Mutating a nanobody against DNA polymerase III subunit chi

The surface this nanobody covers on Agaribacter DNA polymerase III subunit chi is made mostly of loops, with parts of helices and a short stretch of strand. It mixes aromatic rings and prolines with charged side chains. All structures and outcomes here come from a structure prediction model, and none rests on a binding measurement.

Target sequence: MPSQVIFHELDASVDDAAAILSLAIALIEQGFDAKRYTTVVCADKAQAEAVDELLWQNPADRFIPHALYGEGDDKPVPVEIIWQQALSSGGKIRNRRLIVNMSMEMIENFHQIECIHDFVPSDTTEKANARARYANYKNAQCNMSFNKAKSN

Starting nanobody: EVQLVESGGGLVQPGGSLRLSCAASGRTSGIKAMAWFRQAPGQEREFVAGIDLSTGSTLYADSVRGRFTNSRDNSKNTLYLQMNSLRAEDTAVYYCAAQYVDPSDDEIRSFDGLYWGQGTLVTVSS

The two are predicted to dock like this:
Amino acid sequence: MPSQVIFHELDASVDDAAAILSLAIALIEQGFDAKRYTTVVCADKAQAEAVDELLWQNPADRFIPHALYGEGDDKPVPVEIIWQQALSSGGKIRNRRLIVNMSMEMIENFHQIECIHDFVPSDTTEKANARARYANYKNAQCNMSFNKAKSN
Amino acid sequence: EVQLVESGGGLVQPGGSLRLSCAASGRTSGIKAMAWFRQAPGQEREFVAGIDLSTGSTLYADSVRGRFTNSRDNSKNTLYLQMNSLRAEDTAVYYCAAQYVDPSDDEIRSFDGLYWGQGTLVTVSS
Repeated sequence: MPSQVIFHELDASVDDAAAILSLAIALIEQGFDAKRYTTVVCADKAQAEAVDELLWQNPADRFIPHALYGEGDDKPVPVEIIWQQALSSGGKIRNRRLIVNMSMEMIENFHQIECIHDFVPSDTTEKANARARYANYKNAQCNMSFNKAKSN
Repeated sequence: EVQLVESGGGLVQPGGSLRLSCAASGRTSGIKAMAWFRQAPGQEREFVAGIDLSTGSTLYADSVRGRFTNSRDNSKNTLYLQMNSLRAEDTAVYYCAAQYVDPSDDEIRSFDGLYWGQGTLVTVSS
């Protein structure tokens, strides 16, 4: 079964980091409402901690259950948050449903994942890197989609 | 399956203190985290303070850090919010919320687990 990979192009009128966080929270909420286990893959621990802190507070009407890698009691939760260094040090993406990829890198073993959300930042270099990821997923025969994200 | 009941709200003067309680009952073994949220008239609900029940780690909104303290009594399944140095802007209905993850049926029931109390009113006025 080919993986679905959806790229979200950010609006150049906003800060990329803030736009990615805002859209990631919205995608996490959508996955939660659809009852899909979600893994958020971050570039580094600081980004993972920012997502974790935001999910405590947003969406304020949901209080979505979530866990940052390496904390808590290993119970499966709807949203798990991990970062690249943790993955390379033995961490694993435990679910095969939904990934929100904030890391700006390819998801390893992506063919085992039902759906991957990725981002196309407005920064010229990061935009080129995102297009390279798009091409790599497409060449691996994933089902590709491309969206222009609305600001706010 | 989980019921949350808040208490301890009331009228207090600026600079005063209150302690809110949230009693959890039902299938409480699946509660992963608990938090306090608040909603002032005409405002969106906002996070106040949270605690992860497995680690004991706490998080506070910037507006309350240093003034409010979460604690809990495991023997009574009760979360407390000690509110000190209260200000007029703390006036709100305070809601207790629980993140529930069913330890025995993780795929079907972990998404059932957003539980909210009815709220308790805190009024801070001179």

Residues are numbered sequentially along each chain, not by an antibody scheme. At the start, the binder's CDR1, CDR2 and nearby framework cover target W56 and F63 and their neighbors, while CDR3 stretches from target F63 to a patch around target Y37 and P78. Each mutant is made from the best design so far and compared with it.

1. Q: What does A35Y do in the binder's CDR1? A: It is predicted to be strongly deleterious and is dropped. The methyl group of binder A35 rests against target F63, and with tyrosine the model cannot place the nanobody reliably. There is probably no room for a second ring here.

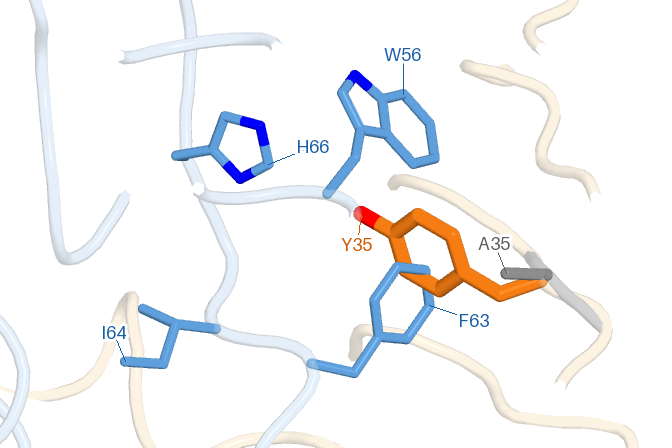
A35Y laid onto the earlier pose near target W56, F63 and H66, with the old side chain gray, the new one orange and target residues blue. In every panel, a dashed line is a polar contact in that particular model; the text goes by what most predictions agree on, which may be fewer bonds.

2. Q: How does L114F in CDR3 fare? A: It is expected to enhance affinity and becomes the best design so far. Leucine touches target R62 and F63, whereas phenylalanine touches target R62 and F32. Binder W116 also gains contact with target R62. The ring's reach to another aromatic residue, or the closer packing around the arginine, may explain the gain.

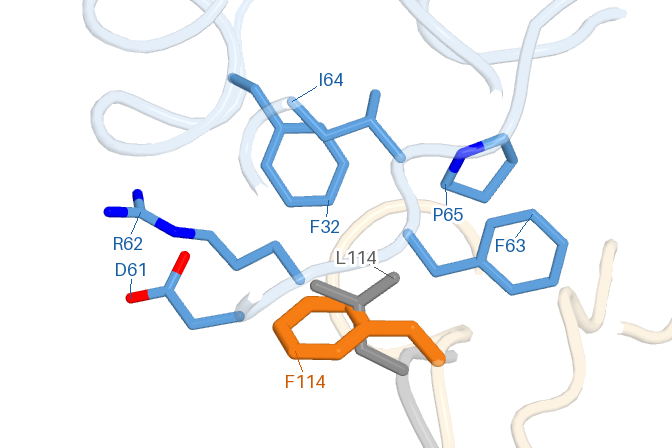
L114F with target F32, R62 and F63.

3. Q: What follows from Y100L in CDR3? A: The mutant is much less likely to bind, by the model, and tyrosine stays. Binder Y100 only grazes target P65, yet leucine leaves no dependable binding pose. The contacts do not explain this, though the ring might support the shape of CDR3.

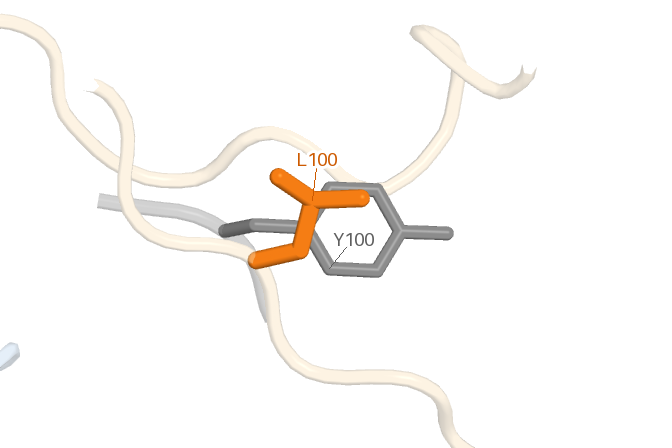
Y100L, with no target residue near enough to be drawn.

4. Q: What about F111Y/F114L, both in CDR3? A: The pair is computed to be highly unfavorable and is discarded. Binder F111 lies against target F32, K35, R36, Y37 and P78, while tyrosine holds no lasting contact. Leucine at 114 trades target F32 for F63, and binder W116 loses target R62. Binder Q99 and V101 gain contacts, apparently without making up the difference. This mutant alone cannot tell us which mutation is responsible.

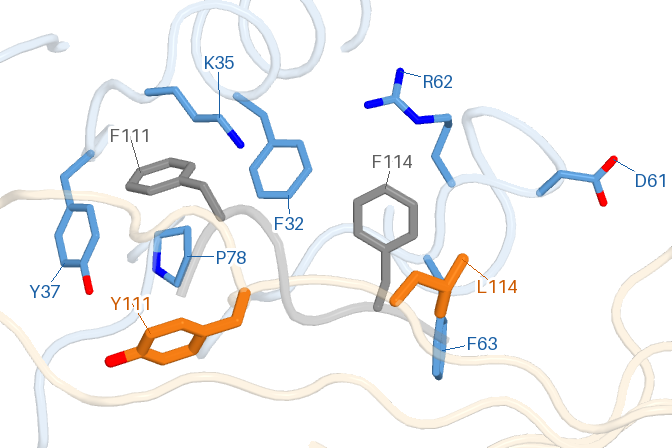
F111Y/F114L with target F32, Y37, R62 and F63.

5. Q: What is the effect of L59W in CDR2? A: It is expected to reduce affinity, so leucine is retained. Binder L59 spans E53 and W56 on a target helix, but tryptophan meets only W56. A broad, rigid ring may fit this helix less well than a branched aliphatic side chain.

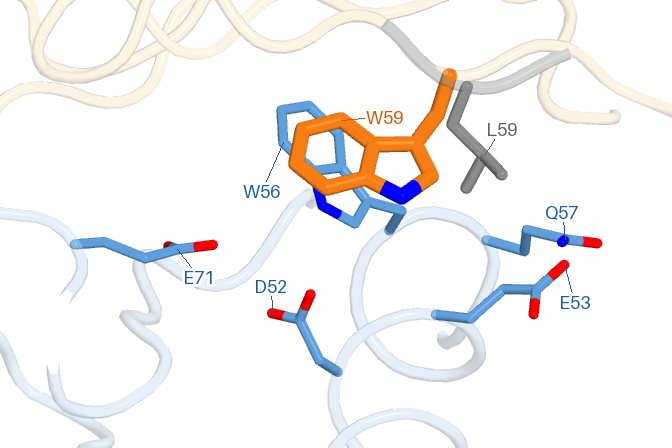
L59W beside target E53, W56 and Q57.

6. Q: How does E107Y in CDR3 compare? A: It is predicted to be neutral and is not carried forward. Glutamate touches target Y37, and tyrosine keeps that contact while adding target P76. The negative charge seems dispensable, and an extra contact need not improve a design.

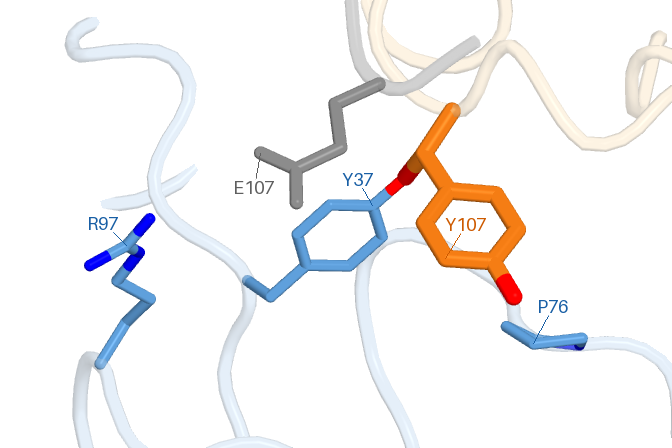
E107Y with target Y37, P76 and R97.

7. Q: What does F111Y in CDR3 do alone? A: It is predicted to be beneficial, and this mutant becomes the best design so far. Tyrosine again gives up the phenylalanine's contacts with target F32, K35, R36, Y37 and P78. However, binder V101 gains target P65 and P78, and binder I108 gains target K35. The more polar ring may favor a loop arrangement in which these aliphatic residues do the packing. The loss in mutant 4 therefore points to F114L, at least alongside binder Y111.

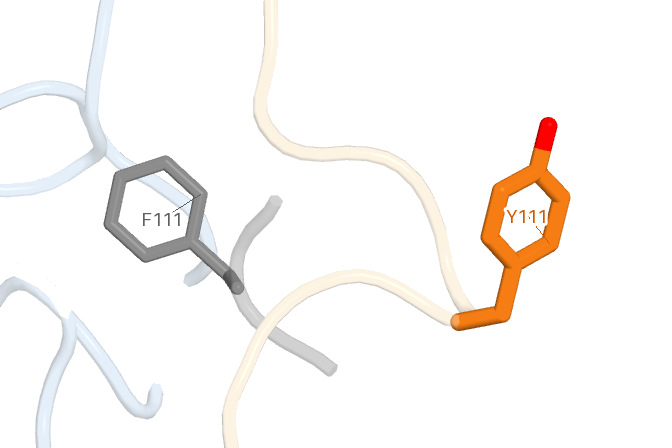
F111Y, with the old binder laid onto the new pose and no target residue close enough to show.

8. Q: What happens with A33Q in CDR1? A: It is expected to reduce affinity sharply and is set aside. Alanine touches target W56, and glutamine reaches target F63 as well. Meanwhile, binder K32 loses its hydrogen bond to the backbone of target H66, and binder L59 loses target Q57. In this design, fitting the longer side chain seems to disturb other contacts.

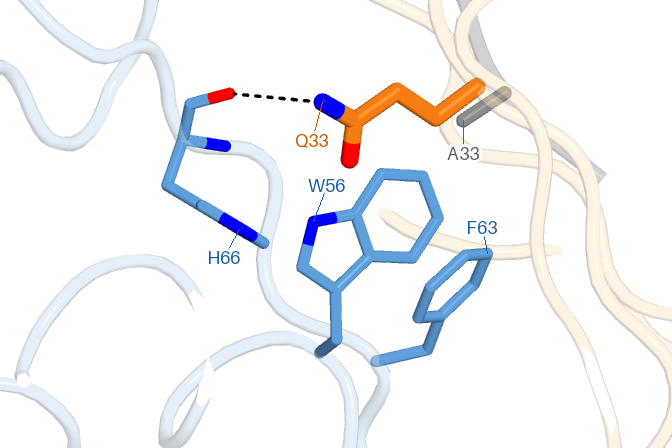
A33Q with target W56, F63 and H66.

9. Q: How does L59I/I108M, in CDR2 and CDR3, turn out? A: The pair is computed to be neutral, and neither mutation is kept. Isoleucine at 59 holds target E53 and W56 but lets go of Q57. Methionine at 108 preserves contact with target K35, Y37 and P78 and exchanges R36 for F32. Both sites appear to accept similar hydrophobic side chains, although opposing effects could be canceling.

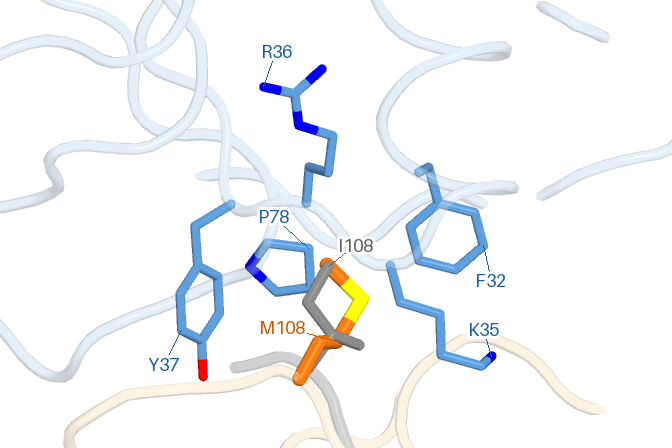
I108M with target F32, K35, R36, Y37 and P78.

10. Q: What comes of K32Y in CDR1? A: By the model, this mutant is far less likely to bind, so lysine stays. Binder K32 lies against target V77 and hydrogen bonds to the backbone of target H66. Tyrosine touches target V77 and K75 but lacks that bond, and binder L59 slips off target Q57. Added packing appears to be a poor substitute for the hydrogen bond.

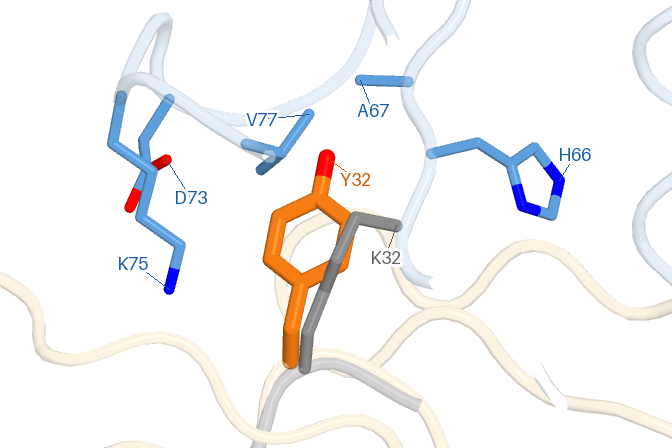
K32Y near target H66, K75 and V77.

11. Q: What is the result of Q99N/F114D in CDR3? A: It is computed to be favorable, and both mutations enter the best design so far. The shorter amide at 99 hydrogen bonds to the backbone of target F63 instead of I64, while still touching target F63 and P65. Aspartate at 114 gives up target F32 but stays against target R62 and F63, adding a salt bridge to the first and a hydrogen bond to the backbone of the second. These polar links plausibly outweigh the lost ring packing, but neither mutation can be credited alone.

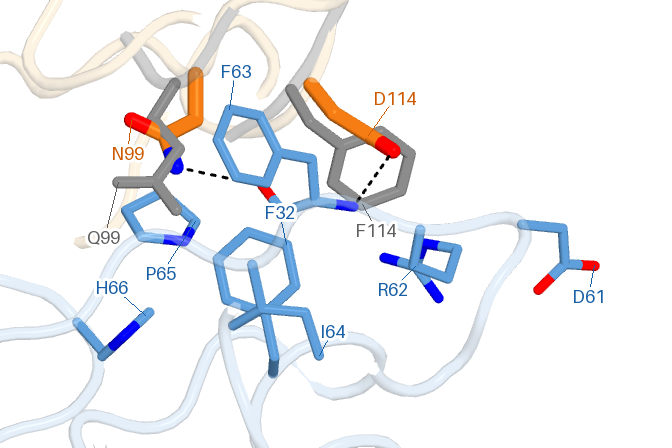
Q99N/F114D with target F32, R62, F63, I64 and P65.

12. Q: How does A97F/D106Q in CDR3 fare? A: It is predicted to be severely deleterious and is dropped. Binder A97 sits against target F63, whereas binder D106 merely brushes target N95. The mutant has no trustworthy pose. Crowding at 97 is a reasonable guess, by analogy with A35Y, but the two mutations are not separated.

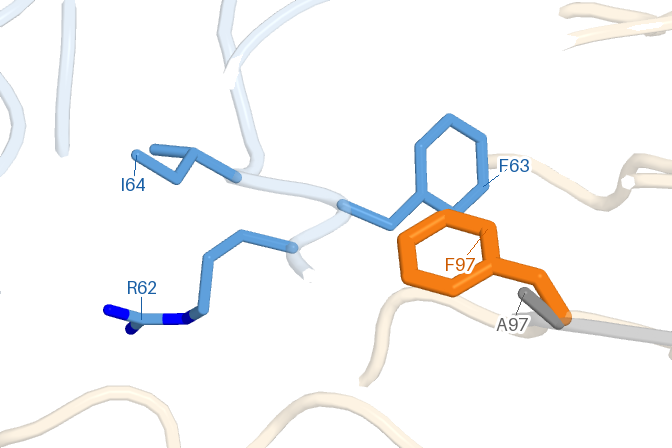
A97F laid onto the earlier pose beside target R62, F63 and I64.

13. Q: What does N99G do in CDR3? A: It is expected to reduce affinity greatly, so asparagine remains. Glycine loses the hydrogen bond to the backbone of target F63 and scarcely reaches target F63 or P65. Binder K32 trades its bond to target H66 for a salt bridge with target D73, and binder V101 loses target P65, although binder Y111 gains target F32 and K35. Removing the side chain and freeing the backbone may shift much of the interface.

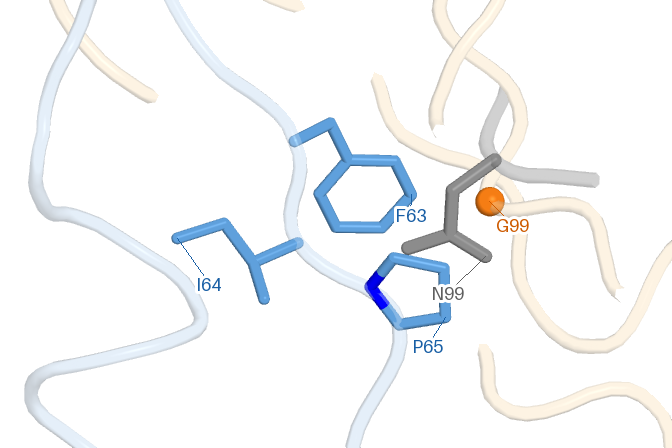
N99G with target F63, I64 and P65.

14. Q: What does A33Q in CDR1 do in the present design? A: This time it is predicted to be neutral, and alanine is retained. Both side chains touch target W56 and F63, and glutamine adds hydrogen bonds to target H66, including its backbone. Binder L59 again loses target Q57, but binder K32 keeps its hydrogen bond. Only Q99N/F114D distinguishes this from mutant 8, so that pair may make the glutamine easier to accommodate.

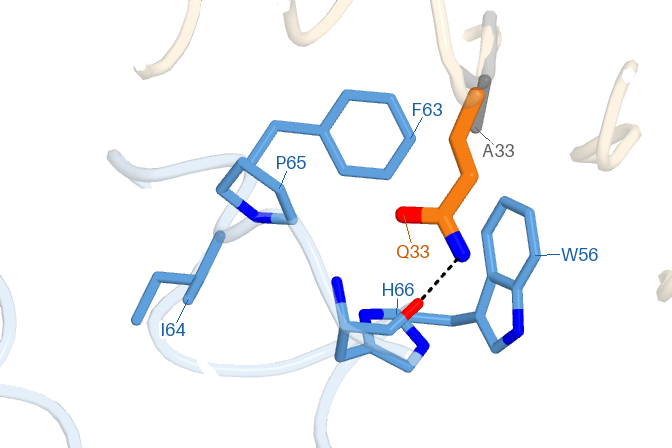
A33Q with target W56, F63, P65 and H66.

15. Q: What about N99R/D112W in CDR3? A: The pair is computed to be very unfavorable and is not kept. Arginine hydrogen bonds to target H66 and the backbone of target I64, replacing asparagine's bond to target F63. Binder D112 hardly meets the target, while tryptophan covers target F32, K35, Y37 and P78. Binder K32, however, leaves target H66 and V77 for a salt bridge with target D73. The long arginine may displace it, though either mutation could cause the decline.

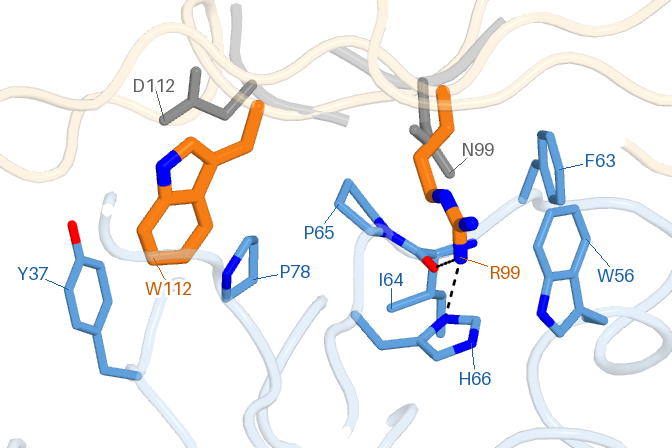
N99R/D112W with target Y37, F63, I64, H66 and P78.

16. Q: How does N99S in CDR3 compare? A: The model makes this mutant much less likely to bind, and it is discarded. No reliable pose emerges, so its contacts cannot be read. Serine can form hydrogen bonds, but it may be too short to reach the backbone of target F63 as asparagine does.

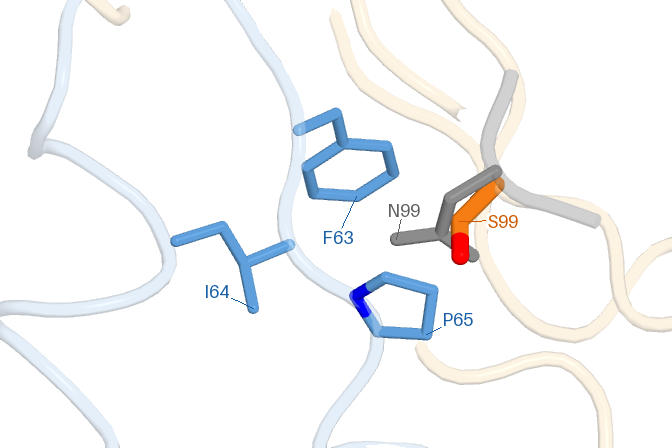
N99S beside target F63, I64 and P65.

17. Q: What is the effect of N99D in CDR3? A: It is predicted to be strongly deleterious, and asparagine stays. The model again finds no convincing placement. Aspartate has nearly the same shape as asparagine, but it is charged and lacks the amide's hydrogen bond donor. This suggests that the site at target F63 and P65 needs a neutral donor.

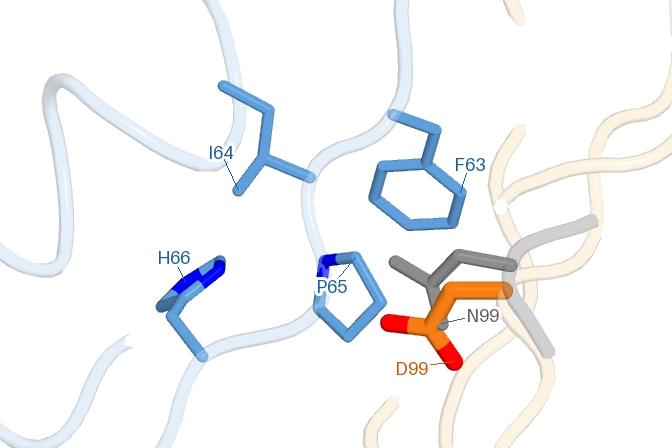
N99D with target F63, I64, P65 and H66.

18. Q: What happens with D52W/L59F in CDR2? A: The pair is expected to reduce affinity substantially and is dropped. Binder D52 touches target W56, and tryptophan extends to target H66 and A67 as well. Phenylalanine at 59 keeps target W56 but loses E53 and Q57. Binder K32 switches from target H66 to D73, binder F37 loses target A60, and binder T55 loses target E71. The added bulk may push the nanobody out of position, with each mutation's share unknown.

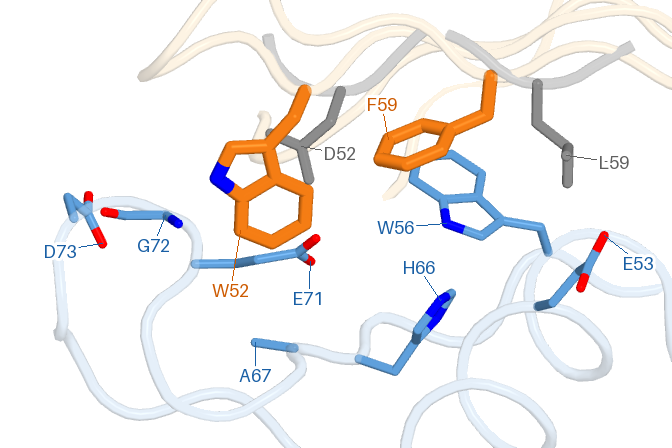
D52W/L59F with target E53, W56, H66, A67 and E71.

The best design overall is mutant 11, which carries Q99N/F111Y/L114D relative to the start and is predicted to be far more likely to bind.

Final nanobody: EVQLVESGGGLVQPGGSLRLSCAASGRTSGIKAMAWFRQAPGQEREFVAGIDLSTGSTLYADSVRGRFTNSRDNSKNTLYLQMNSLRAEDTAVYYCAANYVDPSDDEIRSYDGDYWGQGTLVTVSS

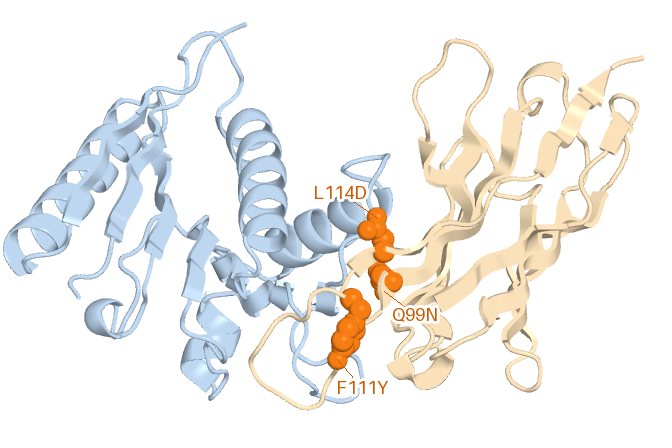
The whole final complex, with the target pale blue, the binder pale orange and side chains that differ from the start as orange spheres.

On this target, the predictions favor a binder that surrounds target F63 closely and hydrogen bonds to the nearby backbone. Binder position 99 is best served by a neutral amide, with glycine, serine and aspartate all far behind asparagine. At binder 114, phenylalanine is preferred to leucine, and aspartate, which pairs with target R62, does better still when it comes with binder N99. Lysine is favored at binder 32, and every mutant seen to lose its bond to the backbone of target H66 fares much worse.

Around these polar links, the predictions favor compact packing. That means alanine at binder 35 and probably 97, beside target F63, and an aliphatic side chain at binder 59, against target E53 and W56. Binder V101 and I108 cover the surface from target P65 to P78 and Y37, with tyrosines preferred at binder 100 and 111 despite little direct contact. The binder's framework residues F37, F47 and W116 add aromatic packing, though no mutant tests them.

The predictions argue against large rings at binder 32, 35 and 59, and less certainly at 52 and 97. They also discourage adding contacts at the cost of the backbone hydrogen bonds made by binder K32 and N99.